Sequence changes in a nanobody against a TetR-like C-terminal domain-containing protein

The target is the TetR-like C-terminal domain-containing protein from Streptosporangiaceae, and the binder is a nanobody; residues are numbered sequentially along each chain.

Target sequence: MPDRIAGWERLFDHVDRHHRLYAALLGRRGDPSFSARLREHCVELARDRLRNVRDHNASDTGQEMPPGELELVFAANLTLTAIIWWLEQHRPLPARQMAEAVVRFATQGYFGALSLDVLPPRP

Starting nanobody sequence, the first parent sequence: QVQLQESGGGLVQAGGSLRLSCAASERISSNFFVGWFRQAPGREREFLAQIFWKDGKTYYAESVKDRTTISRDNAKNTVYLEMNNLNADDTGIYFCAALRVSLDGFLSFELYWGQGTQVTVSS

Predicted starting complex, target first:
């Protein structure tokens, strides 16, 4: 079975154990330049990861711009936004539920995560 | 495993300055945020200052930013904290912390603490 929730759960568990630290760094009373720099760092990490993948396979040979960086940036920013919201709301959900919500949104999108019975966007 | 050792604590006169050092046991890589926290008696640990290792950009808690400087010596794997115009409220244990931020399919945080160094401000 893919372990797609466990990594996210470990992250939220870690943030939960150190919530006063992360609230001080990322919350409303934190330094806005820190969270901005953290987001920039996540973009840099995504680029480095994709550079290594492209060097090892043919994902960029002859095809249109392969997806990757944008999706990694989305996933990182979704996670950071979830952490920040969670801390600002005084952690109203357990870490497991936060991880499940992030994974559900990342795999199913807005409509799927909300259990909305709508058609995908039309071309 | 990063190990951190603080030094430079002790007794300081009110109105004086503190100068602390934090040496890391191994080379600090570019994906670390390294900084200083303190814990006053009976209070929670409080963020003071932090430096991002990749570009040396610094971040400060608003309450201390006008009298605090964080700096580093990259070759010595050492981070420094200077704080001026000390008063009794600055008494506490000062901790060095290193936060590694990684993206390996998901956002990951690793947090390492030093053992702390006592600073006592005499009136």
């Amino acid at each position: 079975m893919p372990d797609r929730i466990a990594g996210w759960e470990r992250l939220f568990d870690h943030v939960d154990r150190h919530h006063r630290l992360y609230a001080a760094l990322l919350g409303r009373r934190g330094d806005p330049s820190f969270s901005a720099r953290l987001r920039e760092h996540c973009v840099e990490l995504a680029r480095d990861r994709l550079r290594n993948v492209r060097d090892h396979n043919a994902s960029d040979t002859g095809q249109e711009m392969p997806p990757g960086e944008l999706e990694l940036v989305f996933a990182a920013n979704l996670t950071l936004t979830a952490i920040i919201w969670w801390l600002e709301q005084h952690r109203p959900l357990p870490a497991r539920q936060m991880a499940e919500a992030v994974v559900r949104f990342a795999t199913q999108g807005y409509f799927g995560a909300l259990s909305l019975d709508v058609l995908p966007p039309r071309p | 495993q990063v190990q951190l050792q603080e030094s430079g604590g002790g007794l300081v006169q009110a109105g004086g300055s503190l100068r602390l050092s934090c040496a890391a046991s191994e080379r600090i890589s570019s994906n670390f945020f390294v900084g200083w926290f303190r814990q006053a008696p009976g209070r929670e640990r409080e963020f003071l200052a932090q430096i991002f290792w990749k570009d040396g950009k610094t971040y400060y808690a608003e309450s201390v930013k006008d009298r605090t400087t964080i700096s580093r010596d990259n070759a010595k794997n050492t981070v420094y904290l200077e704080m001026n115009n000390l008063n009794a409220d600055d008494t506490g244990i000062y901790f060095c912390a290193a936060l590694r931020v990684s993206l390996d399919g998901f956002l990951s945080f690793e947090l390492y603490w030093g053992q702390g160094t006592q600073v006592t401000v005499s009136s």

Structures and outcomes alike are computed here: a prediction, not a laboratory measurement, decides how each design fares.

The first design combines two changes, Phe52 to Asp in CDR2 and Leu99 to Val in CDR3. In the parent sequence, Phe52 lies against target Arg37 and His41, while Leu99 rests on target Tyr22. The design comes out far behind in the prediction, and the parent sequence is kept. Neither new residue is placed with any confidence, so there are no new contacts to interpret. Asp52 gives up a large aromatic surface, which may contribute, but the two changes are not separated.

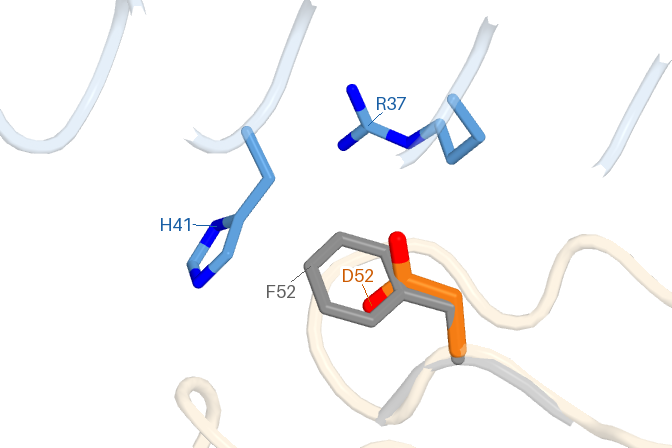
Close-up of Phe52 to Asp, laid onto the parent pose, with target Arg37 and His41; the old side chain is gray, the new one orange and the target's residues blue. The close-ups each come from a single predicted structure, whose polar contacts are dashed; some don't hold up in repeat predictions, and the text doesn't count them.

The next design changes two CDR3 residues, Leu107 to Tyr and Leu111 to Ile. Leu107 sits among target Leu11, Thr79 and Leu80, and Leu111 touches target His18 and Leu21. Together the changes are predicted to improve binding, and this design becomes the parent sequence. Tyr107 now contacts target Cys42, Leu45, Ala76 and Thr79, and its side chain hydrogen-bonds to the backbone of Cys42. Ile111 keeps both of Leu111's contacts. Tyrosine can combine aromatic packing with a polar contact, which plausibly helps, although the pair is tested only together. The salt bridge from binder Asp104 to target Arg49 is lost.

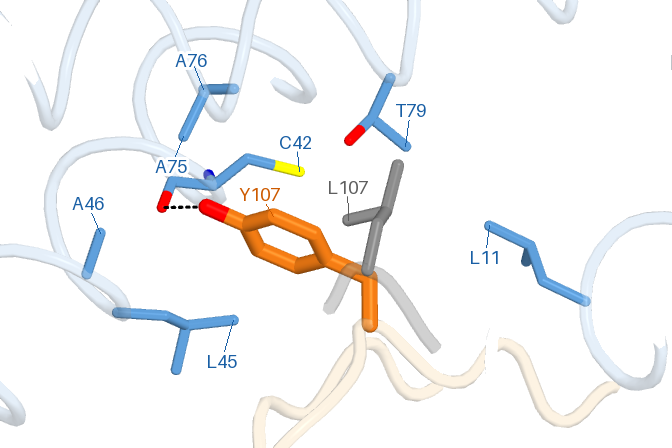
Close-up of Leu107 to Tyr, with target Leu11, Cys42, Leu45, Ala76 and Thr79 among the residues drawn.

A single change follows in CDR1, Phe33 to Tyr. Phe33 packs against target Phe34, Arg37, Leu38 and His41. The change is predicted to be harmless, with no clear gain or loss, and the parent sequence stays as it is. Tyr33 still packs on Phe34, Leu38 and His41 and adds a hydrogen bond to His41, but no longer packs on Arg37. The likely reading is that the ring matters more here than the added hydroxyl, since both residues are aromatic.

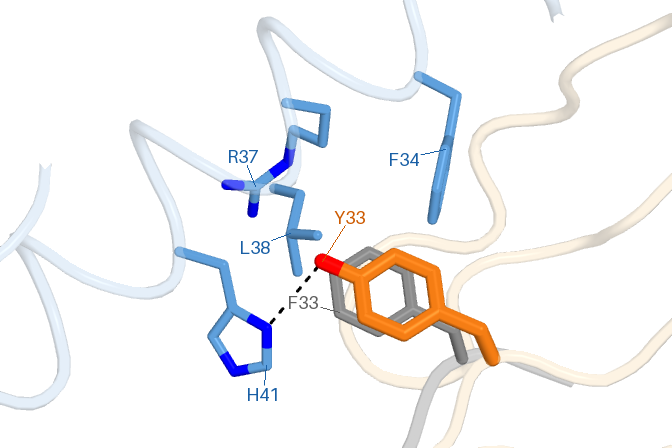
Close-up of Phe33 to Tyr, with target Phe34, Arg37, Leu38 and His41.

Another design pairs Phe52 to Trp in CDR2 with Gly105 to Ser in CDR3. Phe52 packs on target Arg37 and His41; Gly105 only grazes target Arg49. By the model, this design is less likely to bind than the parent sequence, which is retained. Trp52 keeps His41 but loses Arg37, and Ser105 has no steady contact with the target. The larger Trp ring may fit less well beside Arg37, though the serine could also share the blame.

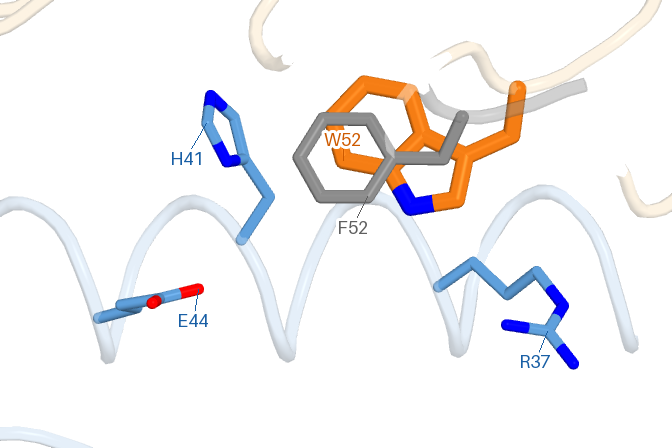
Close-up of Phe52 to Trp, with target Arg37, His41 and Glu44.

Phe33 to Tyr returns, now joined by Tyr107 to Asp in CDR3. Phe33 covers target Phe34, Arg37, Leu38 and His41, while Tyr107 packs on Cys42, Leu45, Ala76 and Thr79 and hydrogen-bonds to the Cys42 backbone. The pair is predicted to be strongly harmful, so the parent sequence is unchanged. The model cannot place either new residue reliably. Because Tyr33 alone is nearly neutral, suspicion falls on Asp107, which puts a charge where an aromatic ring had packed; the aspartate is not tested by itself.

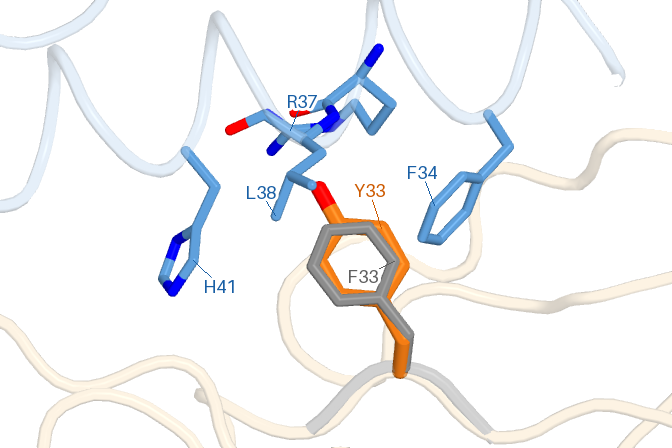
Close-up of Phe33 to Tyr, laid onto the parent pose, with target Phe34, Arg37, Leu38 and His41.

Ile111 to Ala, in CDR3, is tried alone. Ile111 packs on target His18 and Leu21. The outcome is about level with the parent sequence, which remains in place. Ala111 keeps His18 and loses Leu21, as expected for a shorter side chain, and binder Glu44 no longer packs on target Arg20. The model apparently tolerates this loss of nonpolar contact.

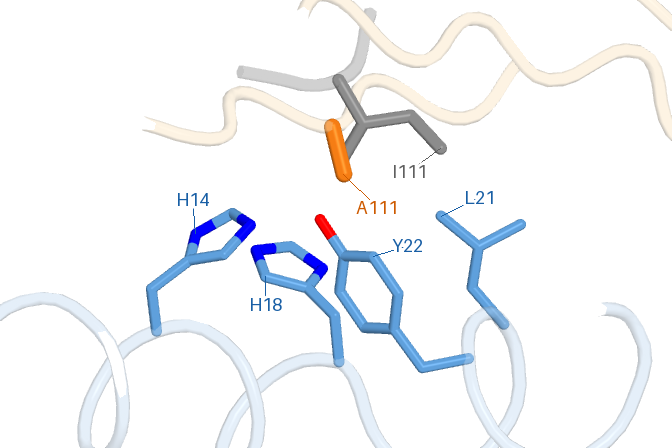
Close-up of Ile111 to Ala, with target His14, His18, Leu21 and Tyr22.

Two neighbors in CDR3 change next: Ser102 to Glu and Leu103 to Pro. Ser102 makes only slight contact with target Leu45, whereas Leu103 packs on Leu45, Ala46 and Arg49. The combination is predicted to destabilize the complex severely, and it is not carried forward. Glu102 touches Leu45 as lightly as serine did, but Pro103 retains only Leu45. Proline also restricts the backbone, which may disturb the loop, though the two changes cannot be told apart.

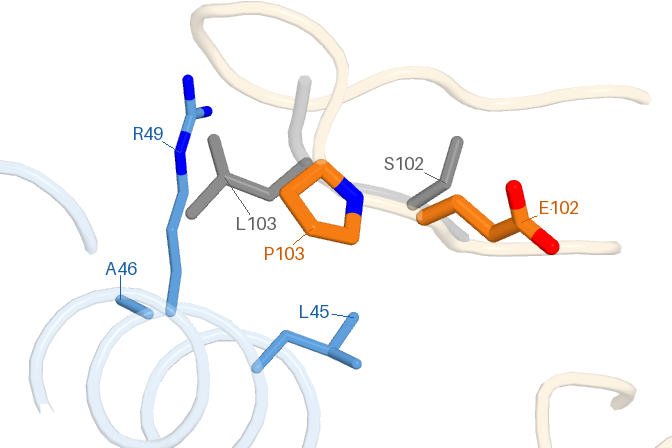
Close-up of Ser102 to Glu and Leu103 to Pro, with target Leu45, Ala46 and Arg49.

At the same CDR3 position, Leu103 to Met is now made alone. The leucine packs on target Leu45, Ala46 and Arg49. This change is predicted to be helpful, and the design carrying Met103 becomes the parent sequence. Met103 touches the same three residues. Nearby, binder Phe106 gains target Leu11 and Ile111 gains His14, while Phe109 loses Ile83. Methionine's flexible, nonpolar side chain may suit this surface, but the unchanged contacts at position 103 do not prove it.

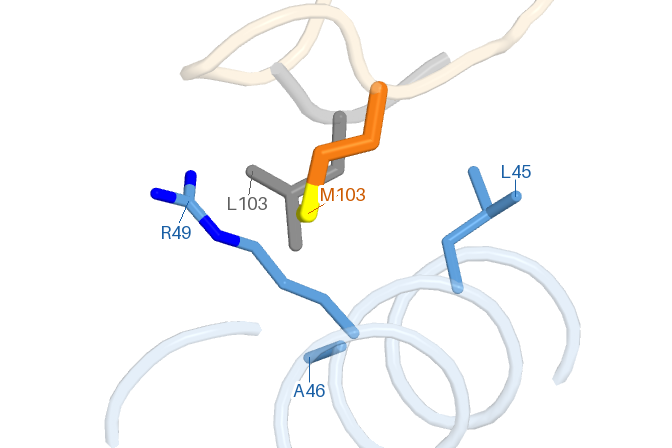
Close-up of Leu103 to Met, with target Leu45, Ala46 and Arg49.

Phe106 to Gly and Tyr107 to Phe are then combined in CDR3. Phe106 packs on target Gly7, Trp8 and Leu11; Tyr107 packs on Cys42, Leu45 and Thr79 and hydrogen-bonds to the Cys42 backbone. Despite the loss of a whole side chain, the design is predicted to perform about as well as the parent sequence, which is kept. Gly106 has no steady target contact, while Phe107 packs on Cys42, Ala76 and Thr79 without the hydrogen bond. Binder Phe109 regains target Ile83, which might offset some of the loss.

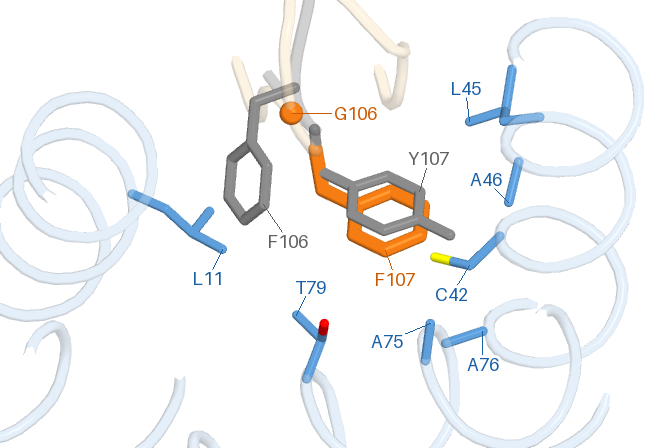
Close-up of Phe106 to Gly and Tyr107 to Phe, with target Leu11, Cys42, Leu45, Ala76 and Thr79 among the residues drawn.

Phe52 to Val in CDR2 is paired with Glu110 to Phe in CDR3. Phe52 packs on target Arg37 and His41, and Glu110 lightly touches His14. The design comes out behind in the prediction, leaving the parent sequence in place. Val52 keeps Arg37 but loses His41, consistent with its smaller side chain, and Phe110 gains nothing beyond the same light touch on His14. Binder Val101 also loses its backbone hydrogen bond to His41. The separate effects remain unknown.

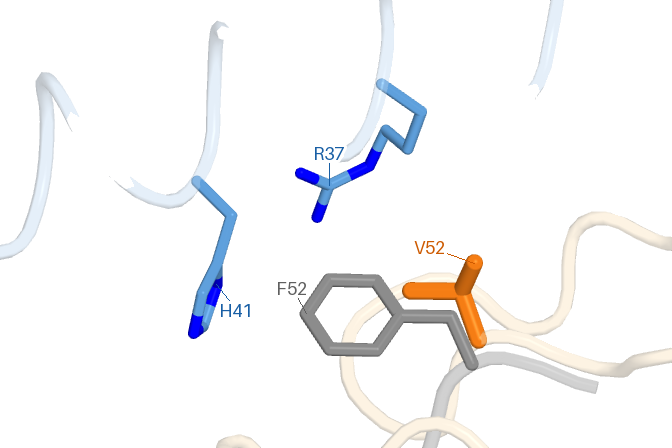
Close-up of Phe52 to Val, with target Arg37 and His41.

A further CDR3 pair is Gly105 to Asp with Phe109 to Asn. The backbone of Gly105 hydrogen-bonds to target Arg49. Phe109 packs on target Leu11, His14 and Tyr22, with a backbone hydrogen bond to His14. Binding is predicted to be greatly impaired, and the parent sequence stands. Neither replacement has a dependable position in the model. Asn109 replaces a large nonpolar ring with a small polar group, a likely liability, but Asp105 may contribute.

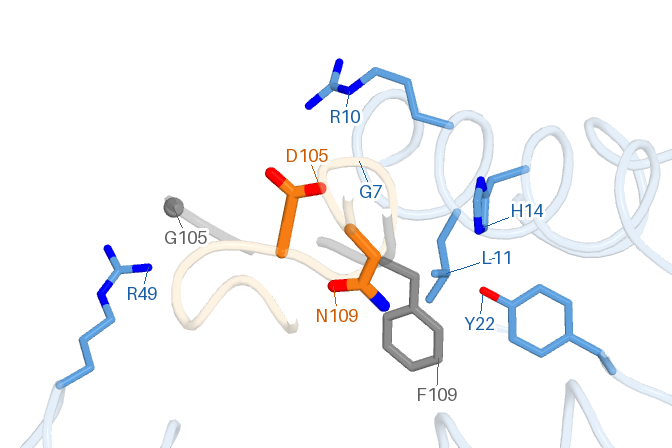
Close-up of Gly105 to Asp and Phe109 to Asn, laid onto the parent pose, with target Gly7, Arg10, Leu11, His14, Tyr22 and Arg49.

Tyr107 to Phe is now isolated. The tyrosine packs on target Cys42, Leu45 and Thr79 and hydrogen-bonds to the Cys42 backbone. The change is predicted to be close to neutral, so the parent sequence does not change. Phe107 packs only on Cys42 and lacks the hydrogen bond. The model therefore seems not to depend on the hydroxyl, although the contacts alone would suggest a larger loss.

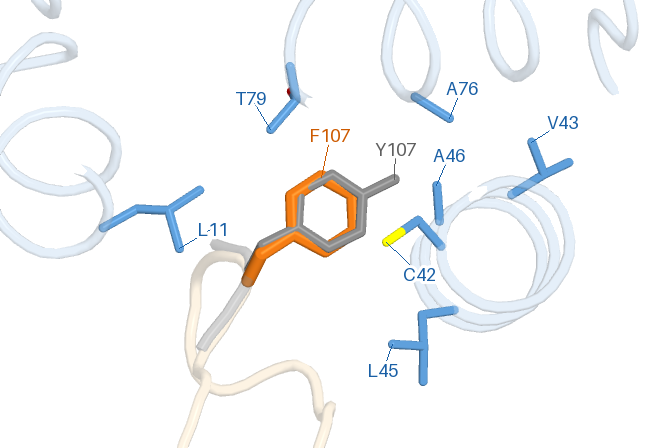
Close-up of Tyr107 to Phe, with target Leu11, Cys42, Leu45, Ala76 and Thr79 among the residues drawn.

Phe109 to Gln and Ile111 to His are introduced together in CDR3. Phe109 covers target Leu11, His14 and Tyr22 and makes a backbone hydrogen bond to His14; Ile111 packs on His14, His18 and Leu21. The model rates this design much less likely to bind than the parent sequence, which is retained. Neither new side chain is positioned with confidence. Both changes put polar groups where nonpolar ones had packed, which probably suits this surface poorly.

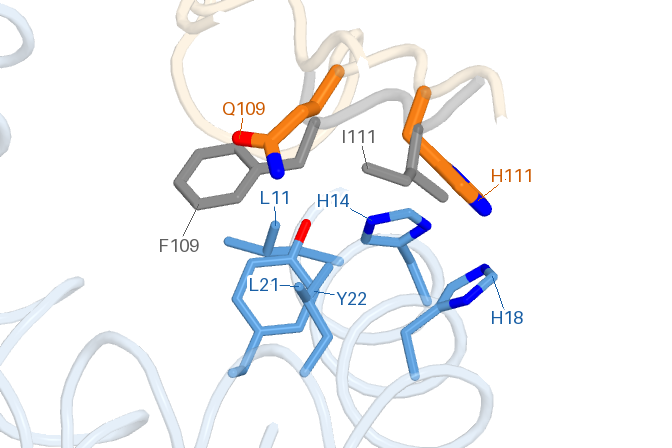
Close-up of Phe109 to Gln and Ile111 to His, laid onto the parent pose, with target Leu11, His14, His18, Leu21 and Tyr22.

Phe106 to Val is joined by Tyr107 to His, again in CDR3. Phe106 packs on target Gly7, Trp8 and Leu11. Tyr107 packs on Cys42, Leu45 and Thr79 and hydrogen-bonds to the Cys42 backbone. The result is a large predicted loss, and the parent sequence remains. The model offers no trustworthy placement for Val106 or His107. Histidine is smaller and more polar than tyrosine, which may matter, but nothing here separates its effect from valine's.

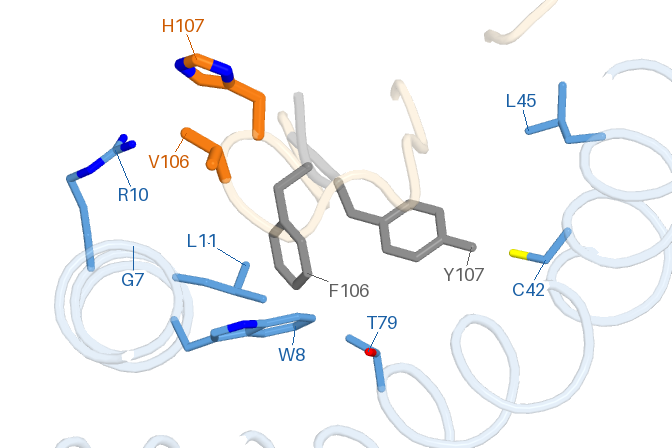
Close-up of Phe106 to Val and Tyr107 to His, with target Gly7, Trp8, Leu11, Cys42, Leu45 and Thr79 among the residues drawn.

Lys57 to Glu in CDR2 accompanies Phe106 to Ala in CDR3. Lys57 has no steady target contact, while Phe106 packs on Gly7, Trp8 and Leu11. The pair comes out ahead in the prediction and becomes the parent sequence. Glu57 lightly touches target Arg37, Ala106 keeps Gly7 and Trp8, and binder Phe109 gains Ile83. A negative charge near Arg37 is plausibly favorable, but the benefit cannot be assigned to either change.

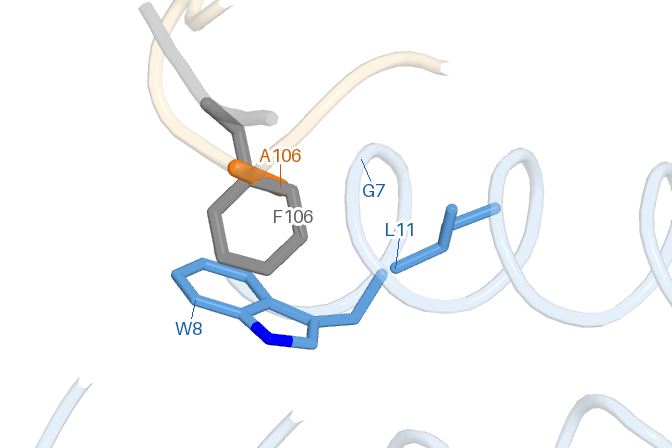
Close-up of Phe106 to Ala, with target Gly7, Trp8 and Leu11.

The last design combines Leu99 to Val and Gly105 to Asp, both in CDR3. Leu99 packs on target Tyr22, and Gly105 lightly touches Trp8 and Arg49. The changes are predicted to impair binding, so the parent sequence is kept. Val99 only brushes Leu21 and Tyr22, in keeping with its smaller side chain. Asp105 forms a salt bridge with target Arg10, and binder Asp104 forms one with Arg49, so the contacts do not fully explain the decline.

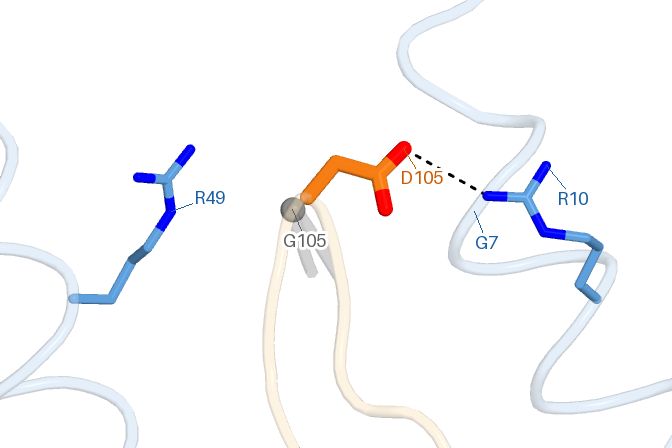
Close-up of Gly105 to Asp, with target Gly7, Arg10 and Arg49.

The best design overall is therefore the one carrying Glu57, Met103, Ala106, Tyr107 and Ile111, and it is predicted to be far better than the starting nanobody.

Final nanobody sequence: QVQLQESGGGLVQAGGSLRLSCAASERISSNFFVGWFRQAPGREREFLAQIFWKDGETYYAESVKDRTTISRDNAKNTVYLEMNNLNADDTGIYFCAALRVSMDGAYSFEIYWGQGTQVTVSS

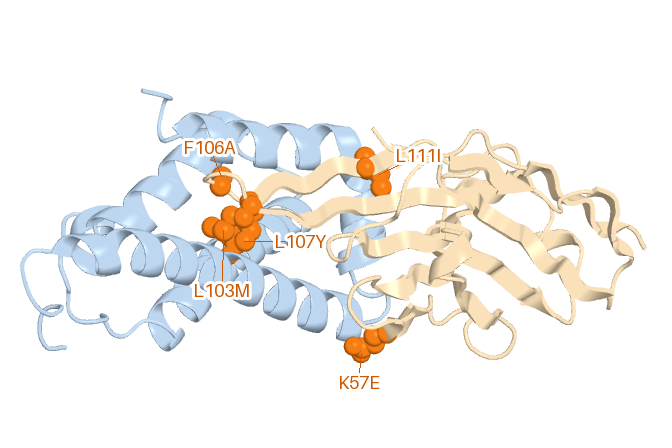
The whole final complex, with the target pale blue, the binder pale orange and the side chains that differ from the start shown as orange spheres.

For this target, the predictions favor a largely nonpolar CDR3 surface flanked by aromatic and charged contacts. Phe109 is a central contact in the final model, touching target Leu11, His14, Tyr22 and Ile83; both polar replacements fail badly, though always with a partner change. Position 107 favors an aromatic side chain: Tyr and Phe are nearly equivalent, while designs with Asp or His fare far worse. Position 103 favors Met over Leu, and Pro is best avoided. At position 111, Ile and Ala are both tolerated, whereas His appears only in a failed pair. Position 106 does not need a large ring, since Ala and Gly both occur in acceptable designs.

In CDR2, Phe52 is the safest choice beside Arg37 and His41, as the Asp, Trp and Val designs all fall behind, each with a second change. Leu99 looks preferable to Val against Tyr22, and Gly105 to Ser or Asp, with the same caution. Phe or Tyr suits position 33. The final model also pairs binder Glu44 with target Arg20, Lys54 with Glu44 and Asp55 with Arg37; these charged pairs are sensible to keep, although none is tested directly.